The target is an HTH hxlR-type domain-containing protein from the Asgard group, or possibly one domain of it.

Target sequence: MMKRWEHIFDCLSTKGVFRIIIYLAREENPVNFSQIDKNIPSIGKQAINTATLCLILNGLVEEKREPKHNQRLLCLTPFGRRIGQYLLGLLEIQE

Starting antibody Fv, with heavy (H:) and light (L:) chains each numbered sequentially: VH: QVQLQQSGAELVKPGASVKISCKASGYTFTSSYINWVKQRPGKGLEWIGQIYPGIGSTNYNGKFKGKATLTADKSSSTAYMQFSSLTSEDSAVYFCARLPYKSSPLDGYWGQGTTLTVSS VL: DIQMTQTTSSLSASLGDRVSISCRASQDIFGVLNWYQQKPDGTVKLLIHYGEKLHSGVPSRFSGSGFGTDYSLTITNLEQEDIATYFCQQMFGYPYTFGAGTKLEIK

Backbone model:
């Protein structure tokens, strides 16, 4: 029961995860790994890979394959989008 | 205004194939999932699957894999669901829908439904 | 698969009443739950998404609440137009399963 929440909390504490969620919450379309790296360069590619894996394993992000170029595309799940909405709401509080 | 207009009722024999259409308007067709839902009397609602028309990616309920095939035609803003090897268990009303994936007022719209009758 | 249970299959109430319709998930769905209204003519409308967020254009006499596995839809000041079947649906995990529905009759 509580084990699923423990994994989600550990994932949310992973370097770059909140920034990736916020980035994906603002994008209309699925994005590839290169777009994430370019838009959050301070995280680093290794940390983006680790964060993306935990996000997928915890049901916050899903991966699609773009058929023409077989690109790895990422987008928020409904659960991930719910988390992203709360995080964007926190940014509104600062104003 | 978001509209999902479905093709008309179908009466078919067991073993046949059928293709149901869902024409979308009032939003950017390529940037949202189209979901398909089955409703039989007394059996409630079953999620069949979804398609993201922008890249053609699909997700299926395992119960319907190999039975239903979801496609989309970007040029006509139309999604399709094709059934093969029909049986009486496939007699139902089928909906296409834009389910609430985002917090958007454009979500939550359903087609009018397409009645499929499989009769020997 | 995540099972969604609506134990009440039908419910009878009077105009002006307050009713609550329950929905229980077989596991925690973290509030990723929708409520739908299906009118007798078959028309389906979204009422609530994310368990509690009122959809645009839906009257405020509809509200949703819940946590973890237990969710409810509350309708206050029942009107004739509320004659319908109400379904819950989870969108936490594939397949996006529905409850069996609760038919509301006004008498």
């Amino acid at each position: 029961m509580m084990k699923r929440w423990e994994h989600i909390f550990d994932c949310l504490s992973t370097k770059g995860v909140f920034r990736i969620i916020i980035y994906l919450a603002r994008e209309e379309n699925p994005v590839n790994f290169s777009q994430i790296d370019k838009n959050i360069p301070s995280i680093g590619k290794q940390a983006i890979n680790t964060a993306t894996l935990c996000l997928i394993l915890n049901g916050l992000v899903e991966e699609k394959r773009e058929p023409k170029h077989n690109q790895r595309l990422l987008c928020l799940t409904p659960f991930g989008r719910r988390i992203g909405q709360y995080l964007l709401g926190l940014l509104e509080i600062q104003e | 205004q978001v509209q999902l207009q479905q093709s008309g009722a179908e009466l078919v024999k067991p073993g046949a194939s059928v293709k149901i259409s869902c024409k979308a308007s009032g939003y950017t067709f390529t940037s949202s999932y189209i979901n398909w839902v089955k409703q039989r009397p007394g059996k409630g609602l079953e999620w069949i699957g979804q398609i993201y028309p922008g890249i053609g990616s699909t997700n299926y309920n395992g119960k319907f894999k190999g039975k239903a095939t979801l496609t989309a035609d970007k040029s006509s803003s139309t999604a399709y669901m094709q059934f093969s090897s029909l049986t009486s268990e496939d007699s139902a009303v089928y909906f296409c829908a834009r389910l609430p994936y985002k917090s958007s007022p454009l979500d939550g719209y359903w087609g009018q439904g397409t009645t499929l009758t499989v009769s020997s | 698969d995540i099972q969604m249970t609506q134990t009440t299959s039908s419910l009878s109430a009077s105009l002006g009443d307050r009713v609550s319709i329950s929905c229980r998930a077989s596991q925690d769905i973290f509030g990723v739950l929708n409520w739908y209204q299906q009118k007798p003519d078959g028309t389906v409308k979204l009422l609530i998404h994310y368990g509690e967020k009122l959809h645009s254009g839906v009257p405020s006499r509809f509200s949703g609440s819940g946590f973890g596995t237990d969710y409810s839809l509350t309708i206050t000041n029942l009107e004739q137009e509320d004659i319908a079947t109400y379904f819950c649906q989870q969108m936490f995990g594939y397949p996006y399963t529905f409850g069996a529905g609760t038919k509301l009759e006004i008498k």

All structures and outcomes described here are computed rather than measured, and real binding may differ.

The first candidate is H:S103Y/L:V32L. In the starting design, which serves as the template, H:Ser103 hydrogen-bonds to the target's Gln85, and L:Val32 rests against Pro78 and Phe79 (unprefixed residues belong to the target throughout). This variant is predicted to bind far less tightly than the template. It has no reliable pose, so its contacts are unknown. Both side chains grow, which suggests crowding, though either could be responsible.

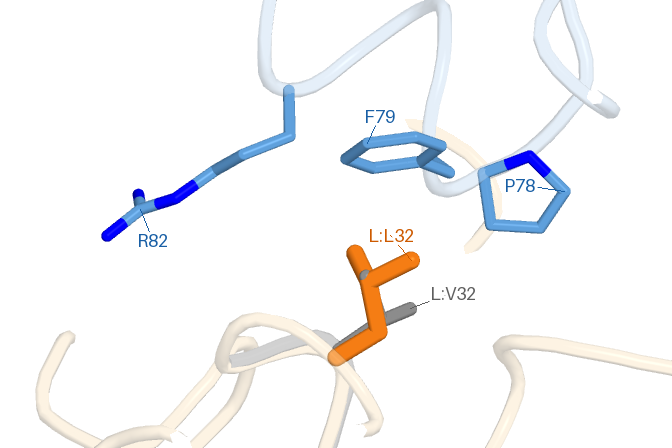
L:V32L laid onto the template's pose near Pro78, Phe79 and Arg82, with the old side chain gray, the new one orange and target residues blue. Only one of the repeated predictions is pictured each time, with dashes for its possible hydrogen bonds; the discussion ignores those that don't recur across predictions.

L:V32W/L:Y50D/L:F92W alters all three light-chain loops. Beside L:Val32, L:Tyr50 hydrogen-bonds to the Pro78 backbone and lies against Arg82, while L:Phe92 contacts Arg4 and Phe79. The prediction is a large regression from the template, with no dependable placement on the target. Two tryptophans may overfill the space around Phe79, and aspartate, although opposite in charge to Arg82, lacks the reach of tyrosine.

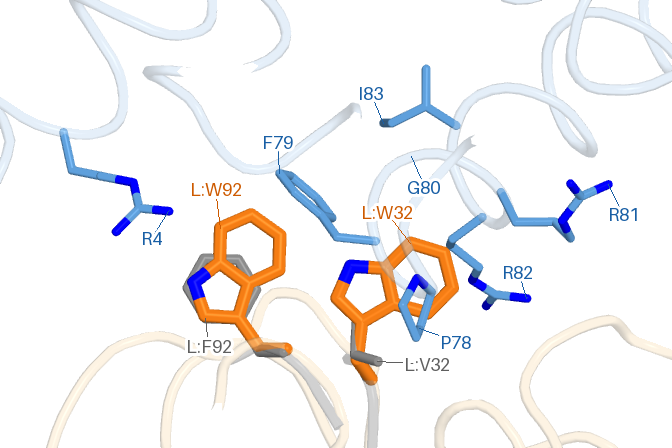
L:V32W and L:F92W laid onto the template's pose, with Arg4 and the stretch from Pro78 to Ile83.

In H:S31E/L:F30D, carboxylates replace a CDR-H1 serine that hydrogen-bonds to Asn29 and a CDR-L1 phenylalanine nestled among Arg4, Trp5, Ile8 and Phe79. The pair appears to be a heavy loss for predicted binding, and the pose becomes uncertain. Placing a charge on that largely hydrophobic patch is a plausible cause, since aspartate must shed water without recovering the ring's packing.

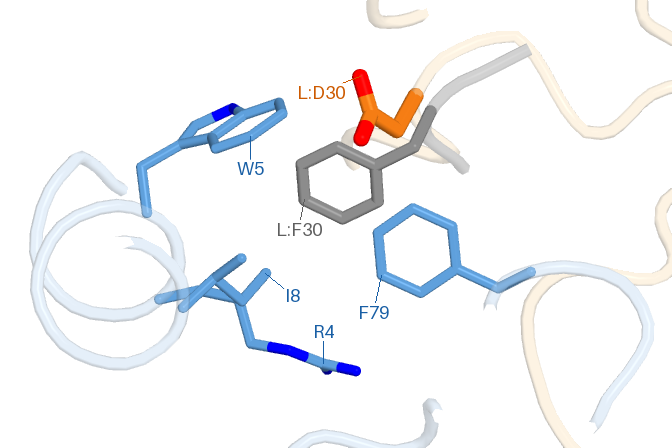
L:F30D laid onto the template's pose among Arg4, Trp5, Ile8 and Phe79.

H:S103T/L:Y96M changes the serine bonded to Gln85 and a CDR-L3 tyrosine that only grazes Pro78. The expected consequence is greatly weakened binding, again without a credible pose. The contacts do not explain so large an effect. Threonine's branch may fit poorly, or L:Tyr96 may support the neighboring loops.

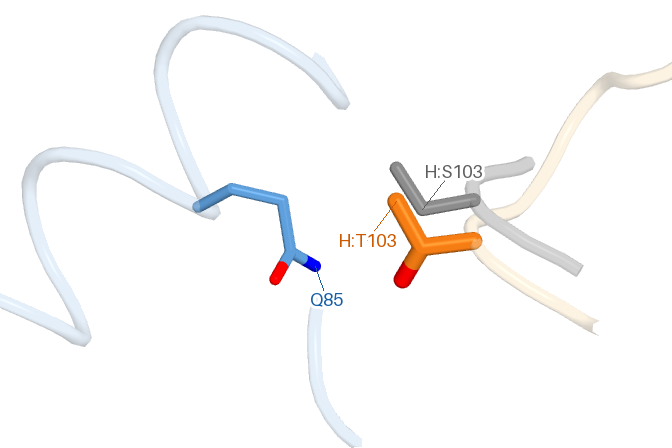
H:S103T beside Gln85.

L:F92N/L:Y94F removes the ring that meets Arg4 and Phe79, together with the hydroxyl through which L:Tyr94 bonds to Glu62. The variant may well bind much less tightly than the template, and no pose is predicted with confidence. Phenylalanine cannot donate a hydrogen bond to the glutamate, and the short, polar asparagine probably offers Phe79 little surface.

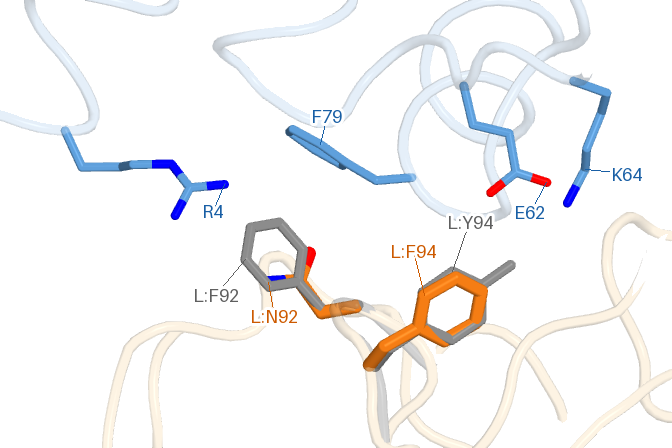
L:F92N and L:Y94F laid onto the template's pose, with Arg4, Glu62, Lys64 and Phe79.

H:Y33Q/H:Y101Q replaces two heavy-chain tyrosines. H:Tyr33 hydrogen-bonds to Glu62 and Lys64, while H:Tyr101 bonds to the Leu76 backbone and sits against Thr77 and Pro78. The computed result is an improvement, and this candidate becomes the template. H:Gln101 retains contact with Pro78, but H:Gln33 only brushes Lys64. Nearby, H:Tyr52 gives up its bond to Asn29 and settles against Lys64. Flexible amides may be easier to accommodate than rings, but the contacts alone do not account for the gain.

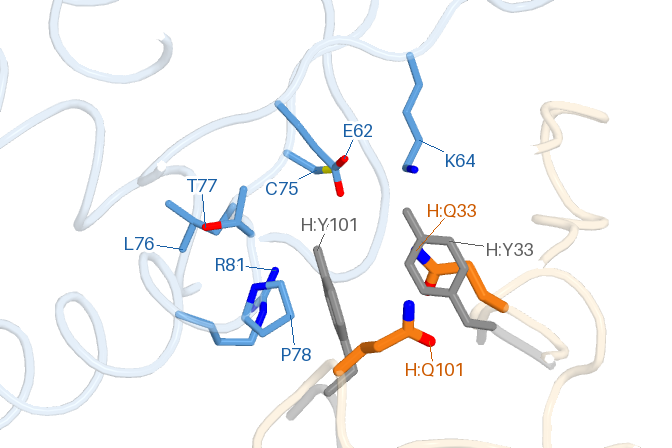
H:Y33Q and H:Y101Q, with Glu62, Lys64, Cys75 to Pro78, and Arg81.

H:I55T/H:P100D alters a CDR-H2 isoleucine lying on Lys64 and Leu73 and a CDR-H3 proline with no lasting target contact. For predicted binding this is a large loss, and the complex has no trustworthy pose. Threonine presumably covers the leucine and the lysine's hydrocarbon stem less well, and removing proline may loosen CDR-H3.

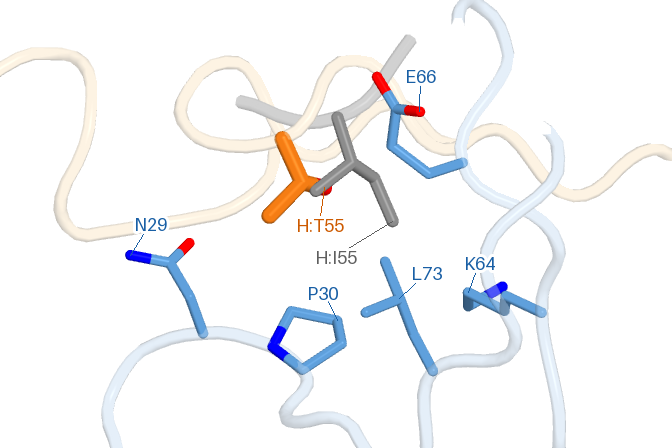
H:I55T near Asn29, Pro30, Lys64, Glu66 and Leu73.

Next comes H:Y52H/H:S103D. In the current template, H:Tyr52 bonds to the Glu28 backbone and contacts Pro30 and Lys64, while H:Ser103 just reaches Arg81 and Gln85. The modelled consequence is strengthened binding, and both changes are carried forward. H:His52 keeps only the Pro30 contact, and H:Asp103 lies against Gln85. Unlike the tyrosine and threonine tried there, aspartate brings a negative charge toward an arginine-bearing helix. This may help, although no salt bridge appears and the histidine could equally be responsible.

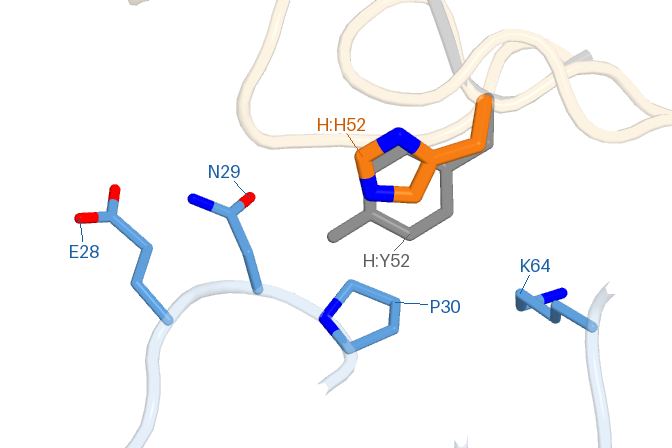
H:Y52H with Glu28, Asn29, Pro30 and Lys64.

H:I55T/H:G56T/L:K53R involves an isoleucine now covering Pro30, Lys64 and Leu73, a glycine at the edge of Pro67, and a lysine close to the like-charged Arg82. This variant is expected to bind far less tightly than the template. L:Arg53 gains a hydrogen bond to Gln85 and H:Thr56 stays marginal, but H:Thr55 loses Lys64, as does the hydrogen bond from H:Gln33. Both candidates carrying H:I55T fare badly, suggesting that Lys64 benefits from a hydrophobic neighbor.

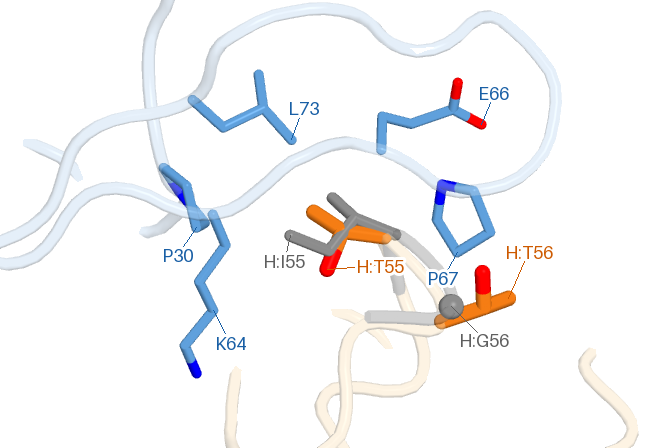
H:I55T and H:G56T with Pro30, Lys64, Glu66, Pro67 and Leu73.

H:S57Y/L:Y50F enlarges a serine that skims Lys64, Arg65 and Pro67, and removes the hydroxyl from the tyrosine that bonds to the Pro78 backbone and contacts Pro78 and Arg82. Against the template, the prediction is a severe regression. H:Tyr57 meets Lys64, while L:Phe50 leaves Pro78 for Arg81, Arg82 and Gln85, its backbone bonding to Arg82. L:Glu52 gains a bond to Tyr86, and H:His52 loses Pro30. The binder seems to shift, and the new contacts apparently fail to compensate.

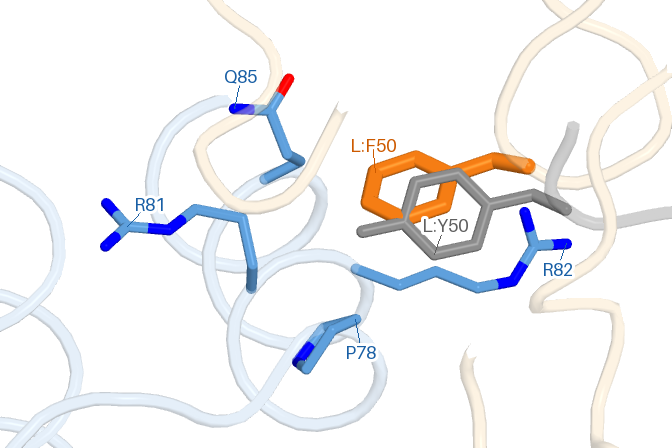
L:Y50F with Pro78, Arg81, Arg82 and Gln85.

L:Y50F/L:Y94F removes just two hydroxyls, those bonded to the Pro78 backbone and to Glu62. Their removal reads as a loss for predicted binding. L:Phe50 keeps Arg82 but leaves Pro78, and L:Phe94 scarcely reaches Glu62. Since both rings remain, the hydroxyls probably help hold them in place, although their separate contributions cannot be resolved.

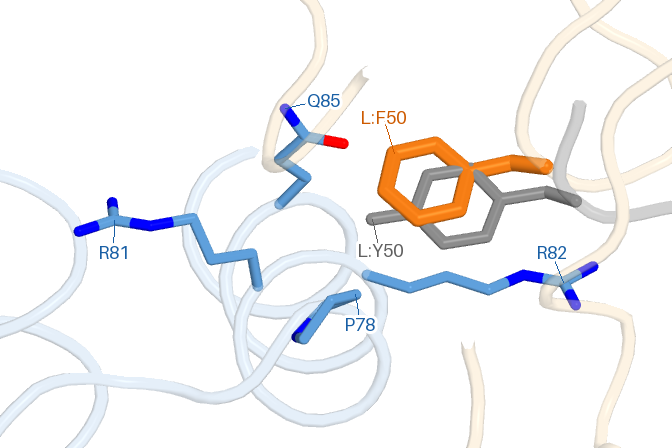
L:Y50F beside Pro78, Arg81, Arg82 and Gln85.

In H:K102G/L:F92K, the outgoing lysine bonds to the Glu28 backbone and the outgoing phenylalanine rests on Phe79. The predicted consequence is stronger binding, making this the new template. H:Gly102 only grazes Arg81, while L:Lys92 maintains the Phe79 contact, presumably through its methylene chain. Elsewhere, H:Asn59 gains a bond to Lys64 and L:Phe67 reaches Trp5. Removing a positive charge near Arg81 may help, and lysine may cover Phe79 better than asparagine without the bulk of tryptophan.

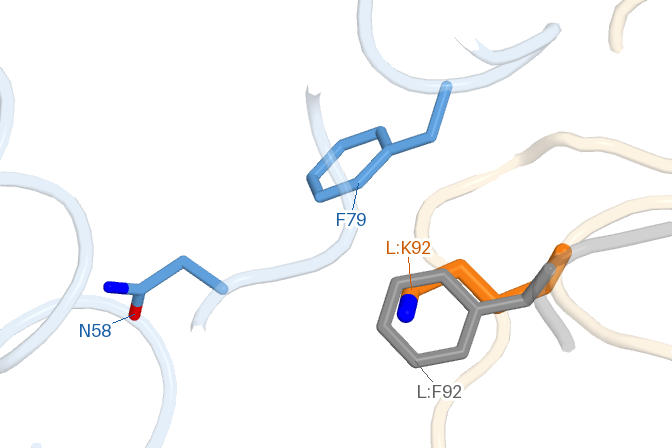
L:F92K with Asn58 and Phe79.

L:K92S/L:Y96F shortens that lysine on Phe79 and removes the hydroxyl from the tyrosine bordering Pro78. The variant may well bind much more weakly than the template. Neither new residue holds a steady contact, and the H:Asn59 bond to Lys64 and the L:Phe67 contact with Trp5 both disappear. Serine, like asparagine, is probably too short at L:92, though both candidates that replace L:Tyr96 also fare poorly.

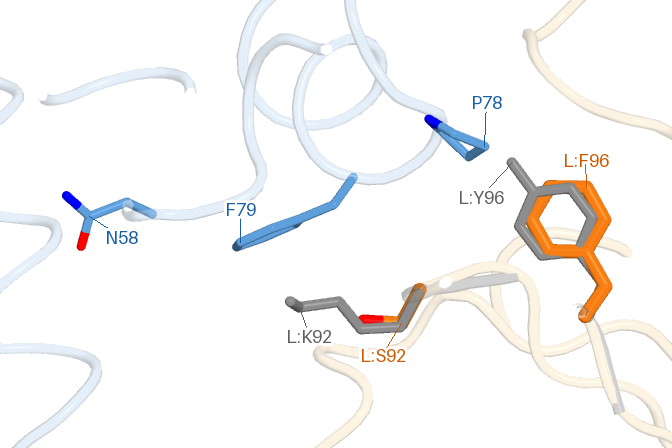
L:K92S and L:Y96F with Asn58, Pro78 and Phe79.

H:P53V/L:G51A/L:E52K changes a proline and a glycine that have no stable target contact, along with a glutamate that forms a salt bridge to Arg82. The prediction is an improvement on the template, and all three changes are retained. None of the new residues contacts the target steadily, and L:Phe67 leaves Trp5. The contacts do not explain the result. An effect on loop shape is possible, and the salt bridge appears dispensable in this setting.

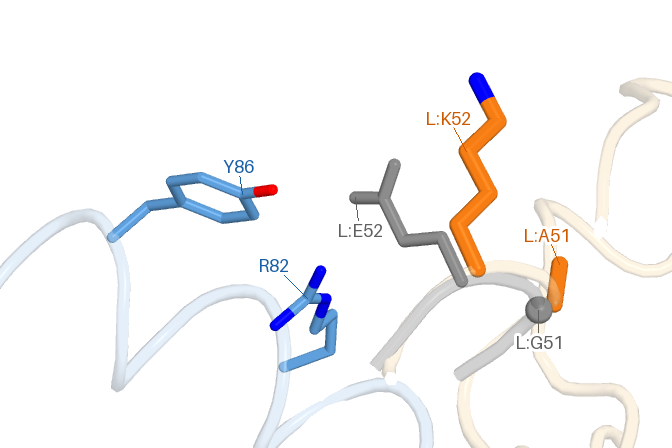
L:G51A and L:E52K with Arg82 and Tyr86.

H:G102D/L:Y94T replaces the glycine at the fringe of Arg81 and Gln85 and the tyrosine that both bonds to and lies against Glu62. This amounts to a large loss in computed binding. H:Asp102 forms no salt bridge and only grazes Arg81, L:Thr94 loses Glu62, and H:Asn59 releases Lys64. Threonine has a hydroxyl, but probably cannot carry it far enough to reach the glutamate.

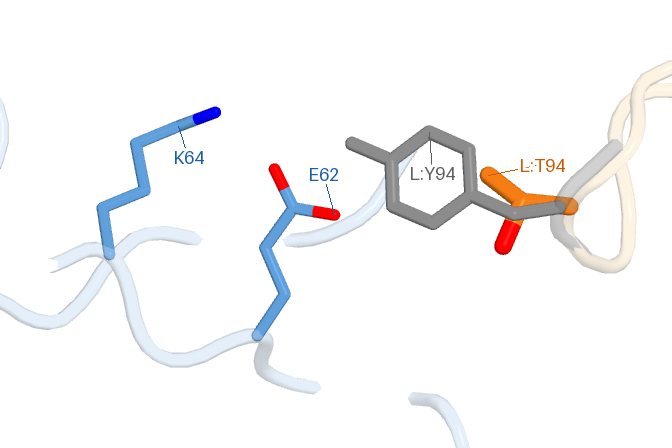
L:Y94T with Glu62 and Lys64.

L:F30T/L:Y94I puts branched side chains in place of the ring among Arg4, Trp5, Ile8 and Phe79 and the tyrosine bonded to Glu62. The expected consequence is sharply weakened binding, with no reliable pose. Threonine, like aspartate before it, probably leaves the hydrophobic patch poorly covered, and isoleucine cannot hydrogen-bond to Glu62.

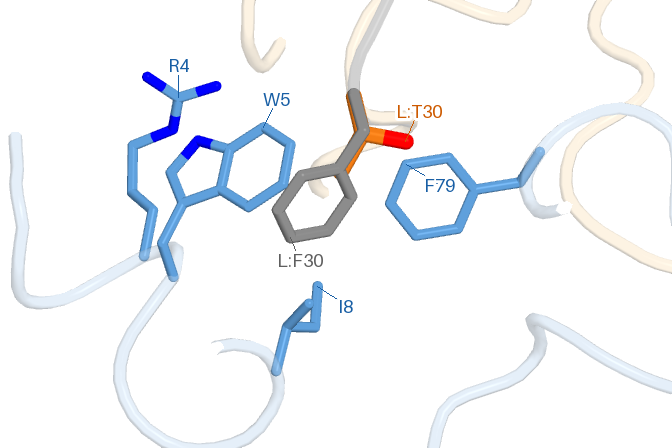
L:F30T laid onto the template's pose among Arg4, Trp5, Ile8 and Phe79.

The best design overall therefore carries H:Y33Q/H:Y52H/H:P53V/H:Y101Q/H:K102G/H:S103D and L:G51A/L:E52K/L:F92K. It is predicted to bind far better than the starting design, and its interface is modelled with confidence.

Final sequence: VH: QVQLQQSGAELVKPGASVKISCKASGYTFTSSQINWVKQRPGKGLEWIGQIHVGIGSTNYNGKFKGKATLTADKSSSTAYMQFSSLTSEDSAVYFCARLPQGDSPLDGYWGQGTTLTVSS VL: DIQMTQTTSSLSASLGDRVSISCRASQDIFGVLNWYQQKPDGTVKLLIHYAKKLHSGVPSRFSGSGFGTDYSLTITNLEQEDIATYFCQQMKGYPYTFGAGTKLEIK

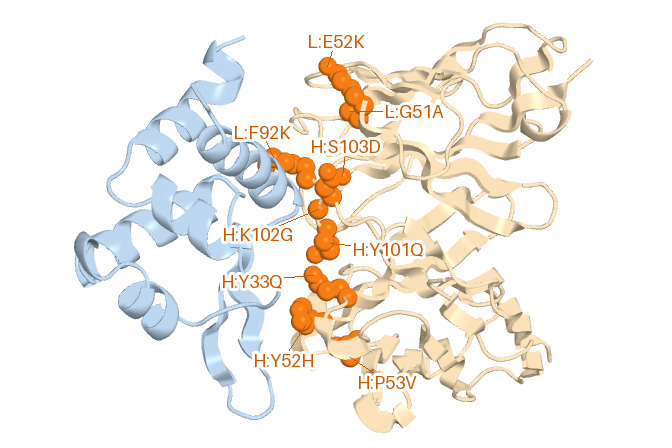
The whole final complex, with the target pale blue, the binder pale orange and the side chains that differ from the start as orange spheres.

Because every candidate combines changes, the preferences of individual positions remain inferences. On the target's helices, the predictions favor an aromatic ring at L:30 against Arg4, Trp5, Ile8 and Phe79, with L:Asp28 forming a salt bridge to Arg4. Pro78 and Phe79 suit a compact valine at L:32, methionine at L:91 and a long, slender side chain such as lysine at L:92. Tyrosine is favored at L:50 and L:94, where it combines packing with hydrogen bonds to the Pro78 backbone and Glu62, respectively.

On the strands and adjoining loop, the predictions favor hydrophobic H:Ile55 over Pro30, Lys64 and Leu73, histidine at H:52 against Pro30, and a small H:Ser57 beside Lys64, which also bonds to the amides of H:Gln33 and H:Asn59. The tyrosines at H:33, H:52 and H:101 and the lysine at H:102 appear replaceable. The predictions argue against small polar residues at L:30, L:92 or H:55, added bulk at L:32, and replacing the tyrosines at L:50, L:94 or L:96.